Mutational analysis of a minibinder against a ClbS/DfsB family protein

The starting design was a 64-residue minibinder directed at a ClbS/DfsB family four-helix bundle protein from Bacillota. All structures and binding outcomes described here were computed, and none was measured in an assay.

Target sequence: MQEYDSKEALIAAIQKAYTLFDKEFDDVPAEEINIRIKEVDRTPQEMLAYQLGWLNLILGWEQAELAGKKVITPSPDYKWNQLGPLYQQFYNEYRGYSLQDLRTLFKQSMEKWCAWLEQLSNEELFTANRRQWTVTNANWPLWKWVHINSVAPFKTFRAKLRKWKKHRP

Starting design: LSEAQIAQLERILALLEALGDPELEEIARMIRRILRGGTPEDFYFIIYVVSNYVPGIEVDPDLQ

Backbone model:
């Protein structure tokens, strides 16, 4: 996993990966965001809905824990063995939005994410067991959860979107 | 872990080892630990991680 020397380095990596991924939508026709191809597991609409769904869900876990509430992950309605139905809920929540609106929502969610990270101490970000919602057998500190829900998927989905653009009819 | 879950992890591990990317080595180590004695919860977590982290890998997030 990519290492970060500081909170600022992590935020810079997020902003770079976001910018490169978001830019790939510049040449996606707005009428084609729901076209499915066999080579890629998600449409352009589903790629944005997936990212929005996870970004909002993670922020919700953080907000609930800081308010002293019990956090049920991934959600009260879905268990970790039910991620397929959870993803369908994400896609359904963002159905009917234009590409321009989805990209605006994605930008706004990234602004909220980065503002959240700016308020964290290095201890909160880089030390394990500073959030109960992060606790698994992997013993991950918060920065790894941030990485796998931002930098990593933005690169992964950029590659998927480029493949979608290459293989669409 | 079920036989199907083990088979999926073994396929993912083989792909990660073939890629040889140093940034993926932590994920490969996690998979090896899960194969040695992990729980179903460990399986669902690592599938979620792989799906967000490794381009081009097809996974079944709900495999039982």
């Amino acid at each position: 996993m990519q290492e970060y020397d500081s909170k600022e380095a992590l935020i810079a990596a997020i902003q770079k990966a976001y910018t490169l991924f978001d830019k790939e939508f510049d040449d996606v026709p707005a009428e084609e965001i729901n076209i499915r191809i066999k080579e890629v597991d998600r449409t352009p609409q589903e790629m944005l809905a997936y990212q929005l769904g996870w970004l909002n869900l993670i922020l919700g876990w953080e907000q609930a824990e800081l308010a002293g509430k019990k956090v049920i992950t991934p959600s009260p309605d879905y268990k970790w063995n039910q991620l397929g139905p959870l993803y369908q809920q994400f896609y359904n929540e963002y159905r009917g939005y234009s590409l321009q609106d989805l990209r605006t929502l994605f930008k706004q969610s990234m602004e909220k994410w980065c503002a959240w990270l700016e308020q964290l101490s290095n201890e909160e970000l880089f030390t394990a067991n500073r959030r109960q919602w992060t606790v698994t057998n992997a013993n991950w500190p918060l920065w790894k959860w941030v990485h796998i829900n931002s930098v990593a998927p933005f690169k992964t989905f950029r590659a998927k979107l480029r493949k979608w653009k290459k293989h669409r009819p | 872990l079920s036989e199907a879950q083990i088979a999926q992890l073994e396929r993912i591990l083989a792909l990660l080892e073939a890629l040889g990317d140093p940034e993926l080595e932590e994920i490969a180590r996690m998979i090896r630990r899960i194969l040695r004695g992990g729980t179903p919860e460990d399986f669902y977590f690592i599938i979620y991680v792989v799906s967000n982290y490794v381009p081009g890998i097809e996974v079944d997030p709900d495999l039982q």

The binder lay against the target mainly through helix 3, whose Y44, F45, Y48, V49, N52 and Y53 met a surface rich in aromatic residues, including target Y50, W54, W80, W140 and W145. Helix 2 reached the target's N-terminus and K144, while the binder's C-terminal loop ran alongside target Q82 to G84.

1. Y48F removed the hydroxyl from a helix 3 tyrosine that rested against target W54, W80 and I148 and hydrogen-bonded to N149. With it in the binder, predicted affinity held, and the starting design was kept. The ring retained its neighbours and added target L83, suggesting that the lost hydrogen bond was dispensable.

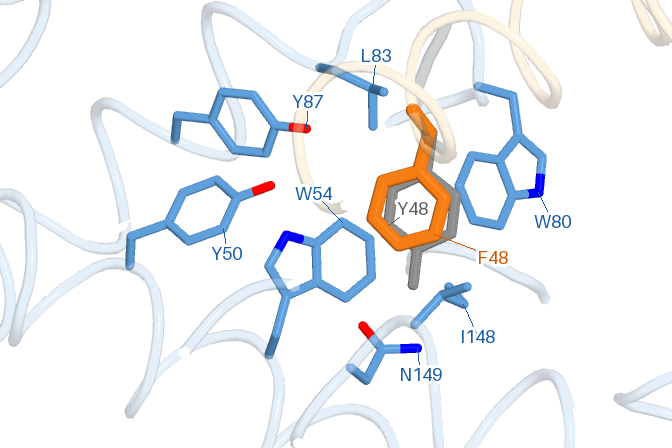
Y48F near target W54, W80 and N149, with the old side chain gray, the new one orange and target residues blue. Throughout, dashed lines are the polar contacts of just the one model drawn; a bond that most other predictions lack is treated as absent in the text.

2. Y44Q+P55K replaced a helix 3 ring touching target W80 and N81 and a loop proline touching T156. Predicted affinity was greatly diminished, and the pair was dropped. The binder could not be placed reliably, so no contacts were available to explain the loss.

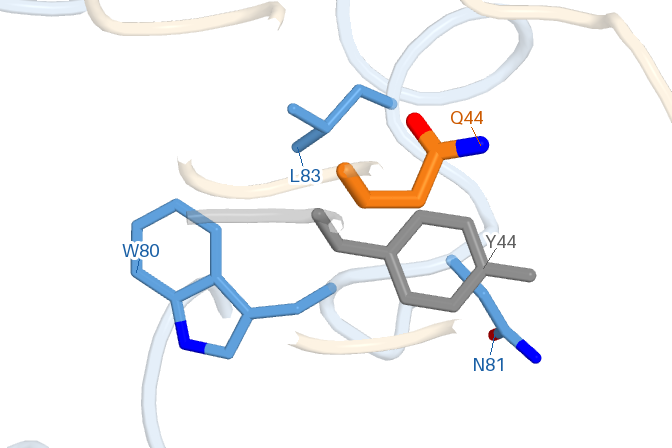
Y44Q with target W80, N81 and L83.

3. F45E put an acid in place of the helix 3 ring lying among target T136, A138, W140 and W145. Once it was introduced, the modelled interaction weakened, and it was discarded. The glutamate reached only target T136, and its hydrogen bond there was probably poor compensation for the lost tryptophan contacts.

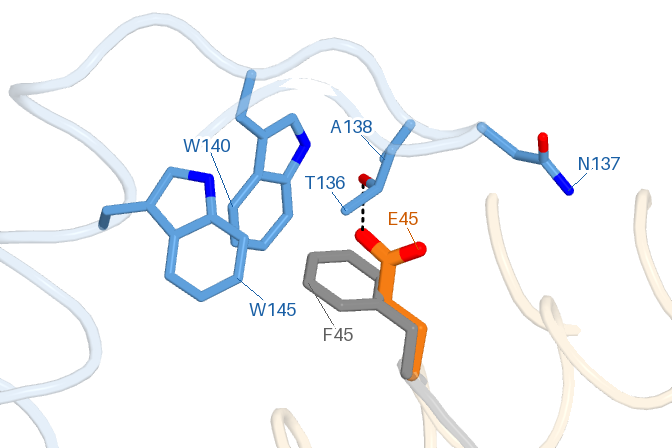
F45E with target T136, A138, W140 and W145.

4. N52R+G56D changed a helix 3 asparagine, hydrogen-bonded to target Y50 and the I148 backbone, and a loop glycine without a steady partner. Predicted binding favored the variant, which became the best design so far. R52 kept the Y50 bond and stretched against target W54 and I148, while D56 formed a salt bridge with target K163. Either could have supplied the gain.

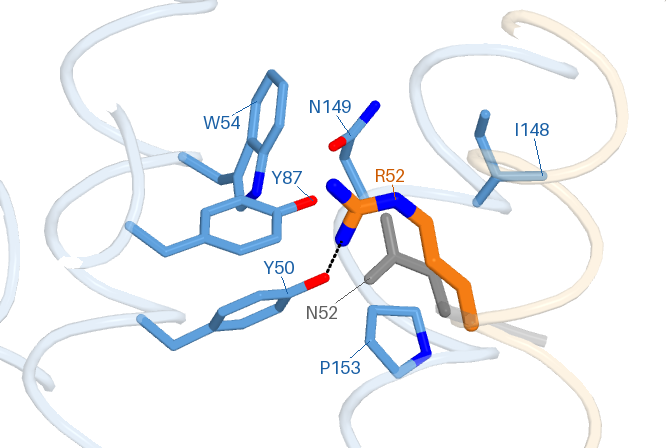
N52R with target Y50, W54, I148 and P153.

5. E23R+V54L altered a helix 2 glutamate beside target M1 and Q2 and a loop valine that only grazed T156. With these in place, predicted affinity fell sharply, and neither was kept. R23 lay near target K155, where like charges may have repelled; L54 remained peripheral, although its share of the loss was unknown.

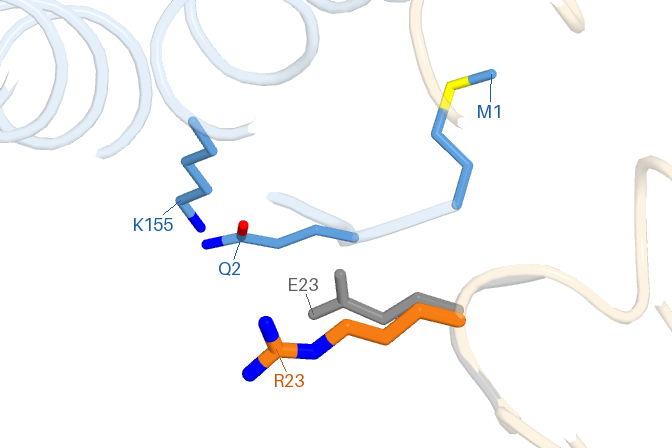
E23R with target M1, Q2 and K155.

6. Y53W+D62E enlarged a helix 3 tyrosine contacting target M1, H147, I148 and A152 and lengthened a loop aspartate bonded to the backbone of target L83 and G84. Computed affinity was much reduced, and the pair was rejected. W53 lacked the tyrosine's hydrogen bonds to target H147 and T156, and E62 lost L83, so extra size may have been awkward at either site.

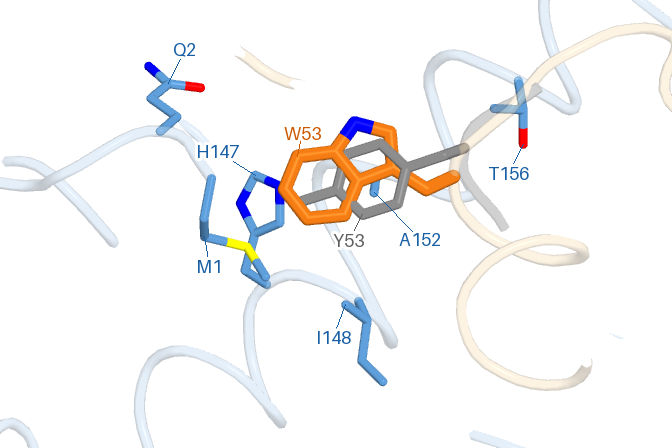
Y53W with target M1, H147, I148 and A152.

7. Y44F+R52L removed the hydroxyl from the ring beside target W80 and N81 and replaced the arginine bonded to target Y50. The modelled interaction then weakened greatly, and both were discarded. F44 kept its contacts, whereas L52 lost the Y50 bond and target W54, making position 52 the likelier cause.

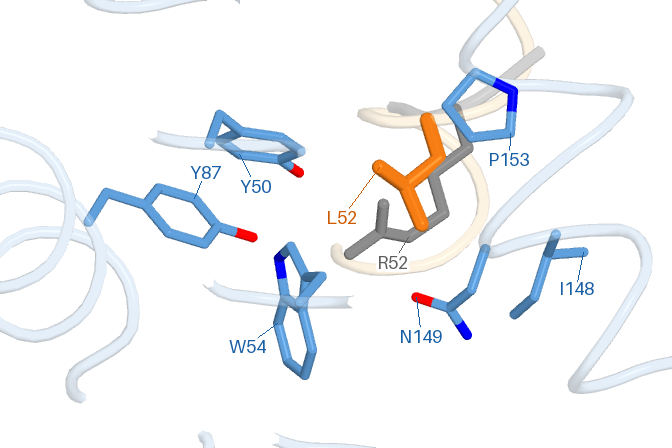
R52L with target Y50, W54, I148 and P153.

8. V54F enlarged the loop valine at the fringe of target T156. In predicted binding, the advantage stayed with the best design so far. The ring found no new partner, and the binder's Y53 lost target M1 and its backbone bond to T156, perhaps because the added bulk disturbed the end of helix 3.

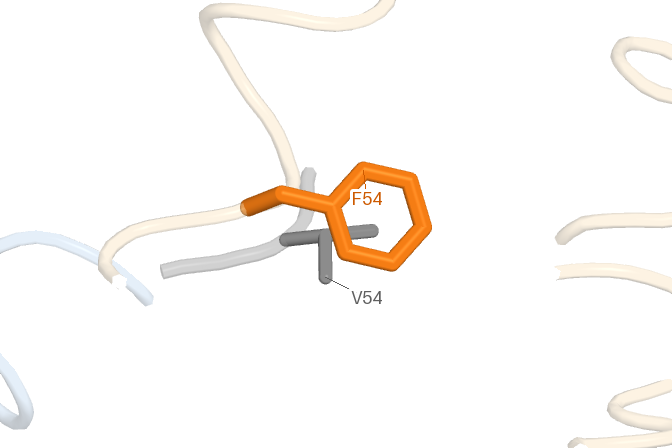
V54F, with no target residue close enough to be drawn.

9. Y44H+D62N changed the tyrosine against target W80 and N81 and neutralized the aspartate bonded to the backbone of L83 and G84. Predicted affinity fell, and the pair was set aside. H44 kept its partners, but N62 merely brushed the target, suggesting that the carboxylate had helped secure those backbone bonds.

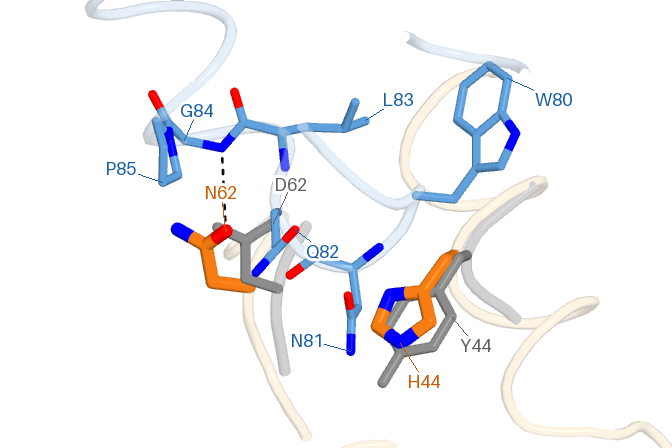
D62N and Y44H with target W80 through P85.

10. E23D+D62E shortened the acid beside target M1 and Q2 and lengthened the one beside N81 to G84. Computed affinity was greatly diminished, and neither was retained. D23 preserved its backbone bond to target M1, but E62 had no steady contact and the binder's P61 left target L83, pointing to a loosened C-terminal loop.

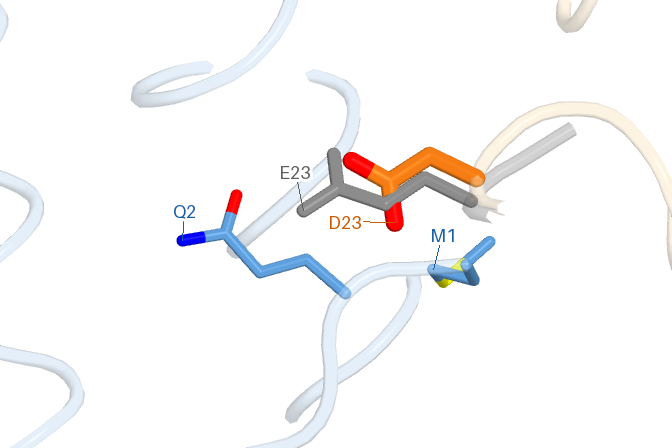
E23D with target M1 and Q2.

11. Y48F+P55N again removed the hydroxyl bonded to target N149 and replaced the proline, by then touching target T156, A159 and K160. The modelled interaction strengthened, and this became the best design so far. F48 remained among target W54, W80, L83 and I148, while N55 touched only K160. The contacts did not explain the gain; Y48F alone had been neutral, but that was before R52 arrived nearby.

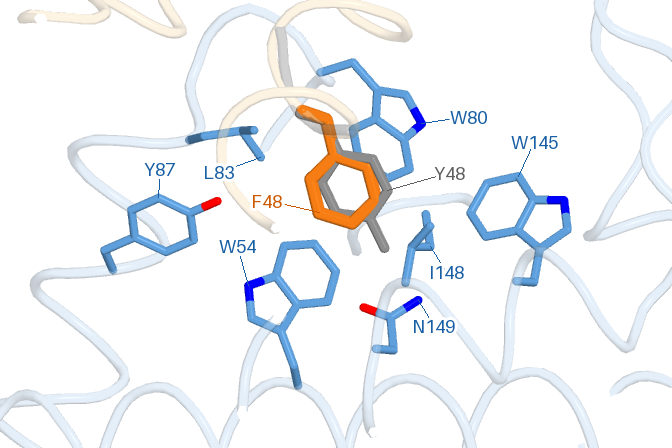
Y48F with target W54, W80, L83, I148 and N149.

12. E23L+F45Y made the residue beside target M1 and Q2 nonpolar and added a hydroxyl to the ring against target A138, W140 and W145. Predicted binding strongly favored the best design so far, which stood. L23 lost target Q2, and Y45 retained only T136. As with glutamate, a polar tip seemed ill suited to this hydrophobic site, although L23 may have contributed.

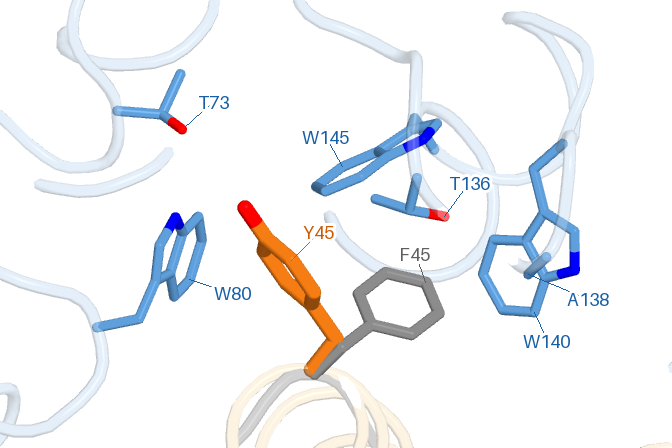
F45Y with target T136, A138, W140 and W145.

13. E26Q+R52E neutralized the helix 2 partner of target K144 and reversed the charge of the arginine bonded to target Y50, N149 and the I148 backbone. Predicted affinity fell steeply, and both were dropped. The salt bridge vanished, and E52 kept the Y50 bond but lost W54 and the bonds to N149 and I148. Either loss could have mattered.

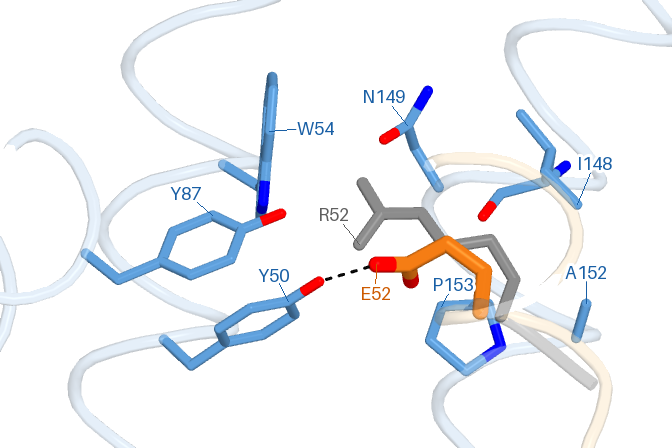
R52E with target Y50, W54, I148 and N149.

14. V49F enlarged a helix 3 valine resting on target W140. Computed affinity was much diminished, and the valine stayed. F49 also reached target I148, but the binder's F45 lost A138, W140 and W145, suggesting that the new ring crowded its neighbour out.

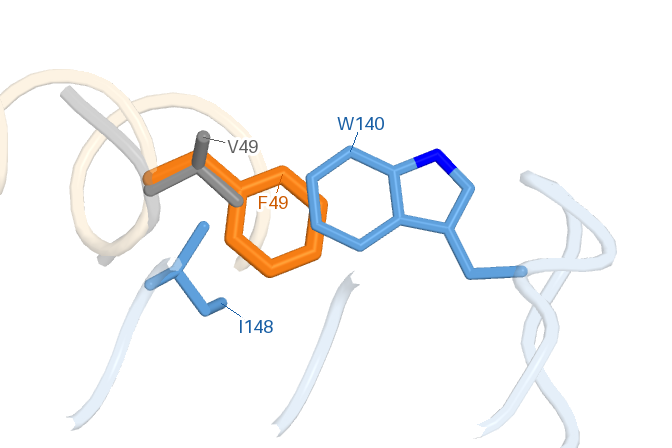
V49F with target W140 and I148.

15. E23D, this time alone, shortened the glutamate next to target M1 and Q2. The modelled interaction persisted essentially unaltered, and the mutation was not adopted. D23 kept the backbone bond and touched both residues, which implicated D62E in step 10, although the background had since changed.

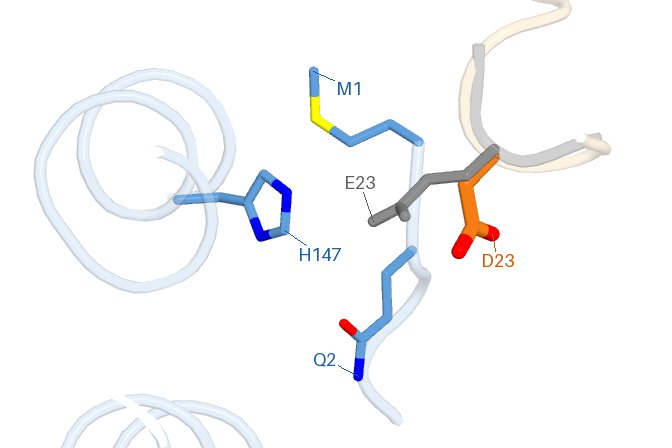
E23D with target M1, Q2 and H147.

16. F48Y+Y53W restored the hydroxyl on the ring near target W54 and W80 and enlarged the tyrosine touching target H147, I148 and A152. The best design so far kept its place, with a wide advantage in predicted binding. Y48 regained the bond to target N149, while W53 reached M1 but made no bond to H147. Tyrosine had been tolerated at 48, so suspicion fell mainly on tryptophan.

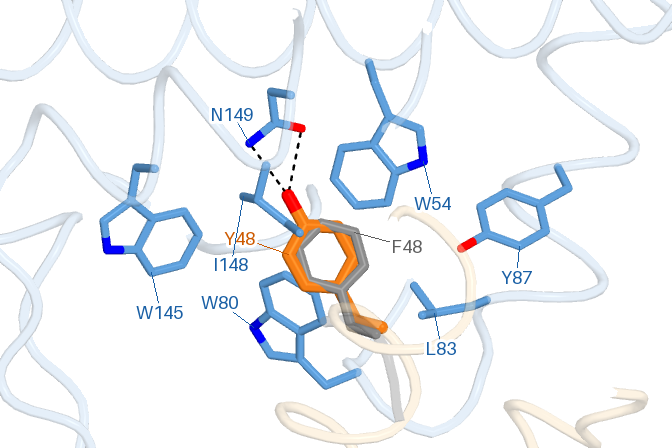
F48Y with target W54, W80, W145 and N149.

17. D42S+F48E changed the helix 3 aspartate bonded to target N137 and charged the position surrounded by target W54, W80, L83 and I148. Predicted affinity fell heavily, and the pair was rejected. S42 still bonded to N137; E48 bonded to target Y50 and Y87 but lost W80 and I148. Placing a charge in this largely nonpolar pocket was probably costly.

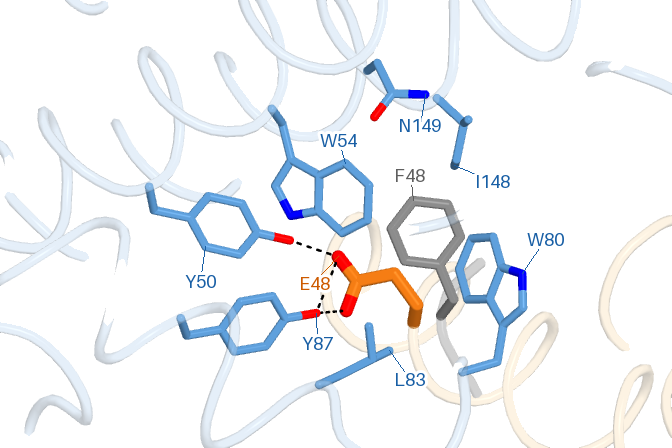
F48E with target Y50, W54, W80 and Y87.

18. Y53L replaced the tyrosine that hydrogen-bonded to target H147 and touched I148 and A152. Computed affinity improved, making this the best design so far. L53 touched only target A152, while the binder's V49 gained contact with target I148 and R52 with N149. The smaller side chain may have let helix 3 settle better, although V49 had made that contact in unsuccessful variants too.

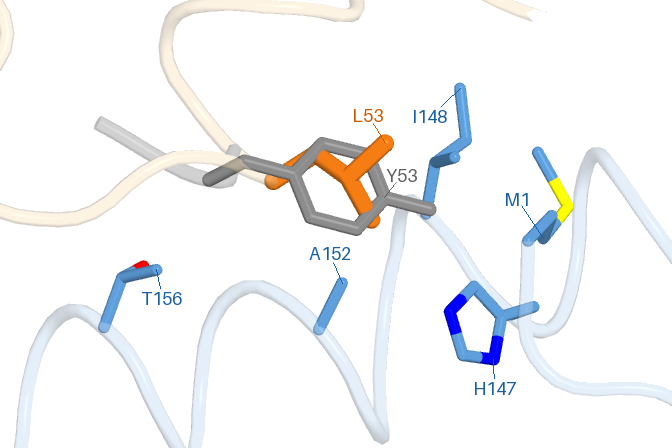
Y53L with target H147, I148 and A152.

19. D42A+L53W removed the side chain bonded to target N137 and enlarged the leucine on target A152. The modelled interaction weakened greatly, and both were discarded. A42 scarcely reached N137; W53 spread across target M1, H147, I148 and A152, while the binder's F48 lost I148. Bulk may again have shifted the helix, but the lost hydrogen bond could also have counted.

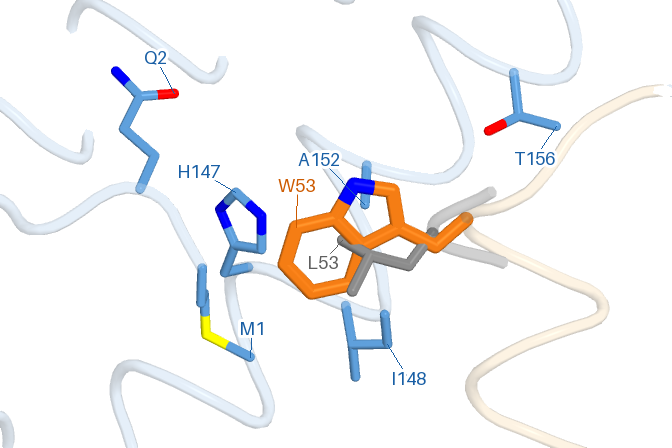
L53W with target M1, H147, I148 and A152.

The best design overall came from step 18 and carried Y48F+N52R+Y53L+P55N+G56D. Its interface was modelled with confidence, and its predicted binding was far better than that of the starting design.

Final design: LSEAQIAQLERILALLEALGDPELEEIARMIRRILRGGTPEDFYFIIFVVSRLVNDIEVDPDLQ

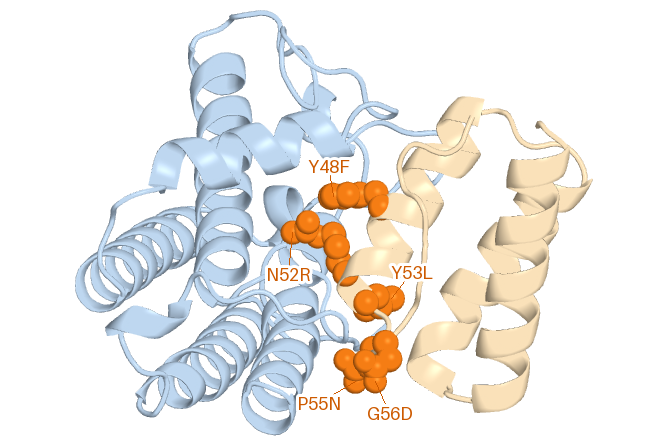
The final complex, with the target pale blue, the binder pale orange and side chains differing from the start as orange spheres.

The predictions favored a hydrophobic core on binder helix 3: phenylalanine at 45 against target W140 and W145, phenylalanine or tyrosine at 48 among target W54, W80 and L83, a small valine at 49, and leucine at 53 against target A152. Around it they favored, on evidence from paired mutations, Y44 beside target W80, a long hydrogen-bonding arginine at 52 reaching target Y50 and N149, and a short acid at 62 for the backbone of target L83 and G84. The final design also matched binder E26 and D56 to target K144 and K163, and D42 to N137, although none of these was tested alone. Either acid served at 23.

The predictions argued against polar groups at 45, an acid at 48 and large rings at 49 or 54. Tryptophan at 53, glutamate at 62 and arginine at 23 appeared only in poorly faring pairs. Touching more of the target did not by itself improve predicted binding; side chains that left their neighbours well seated generally fared better.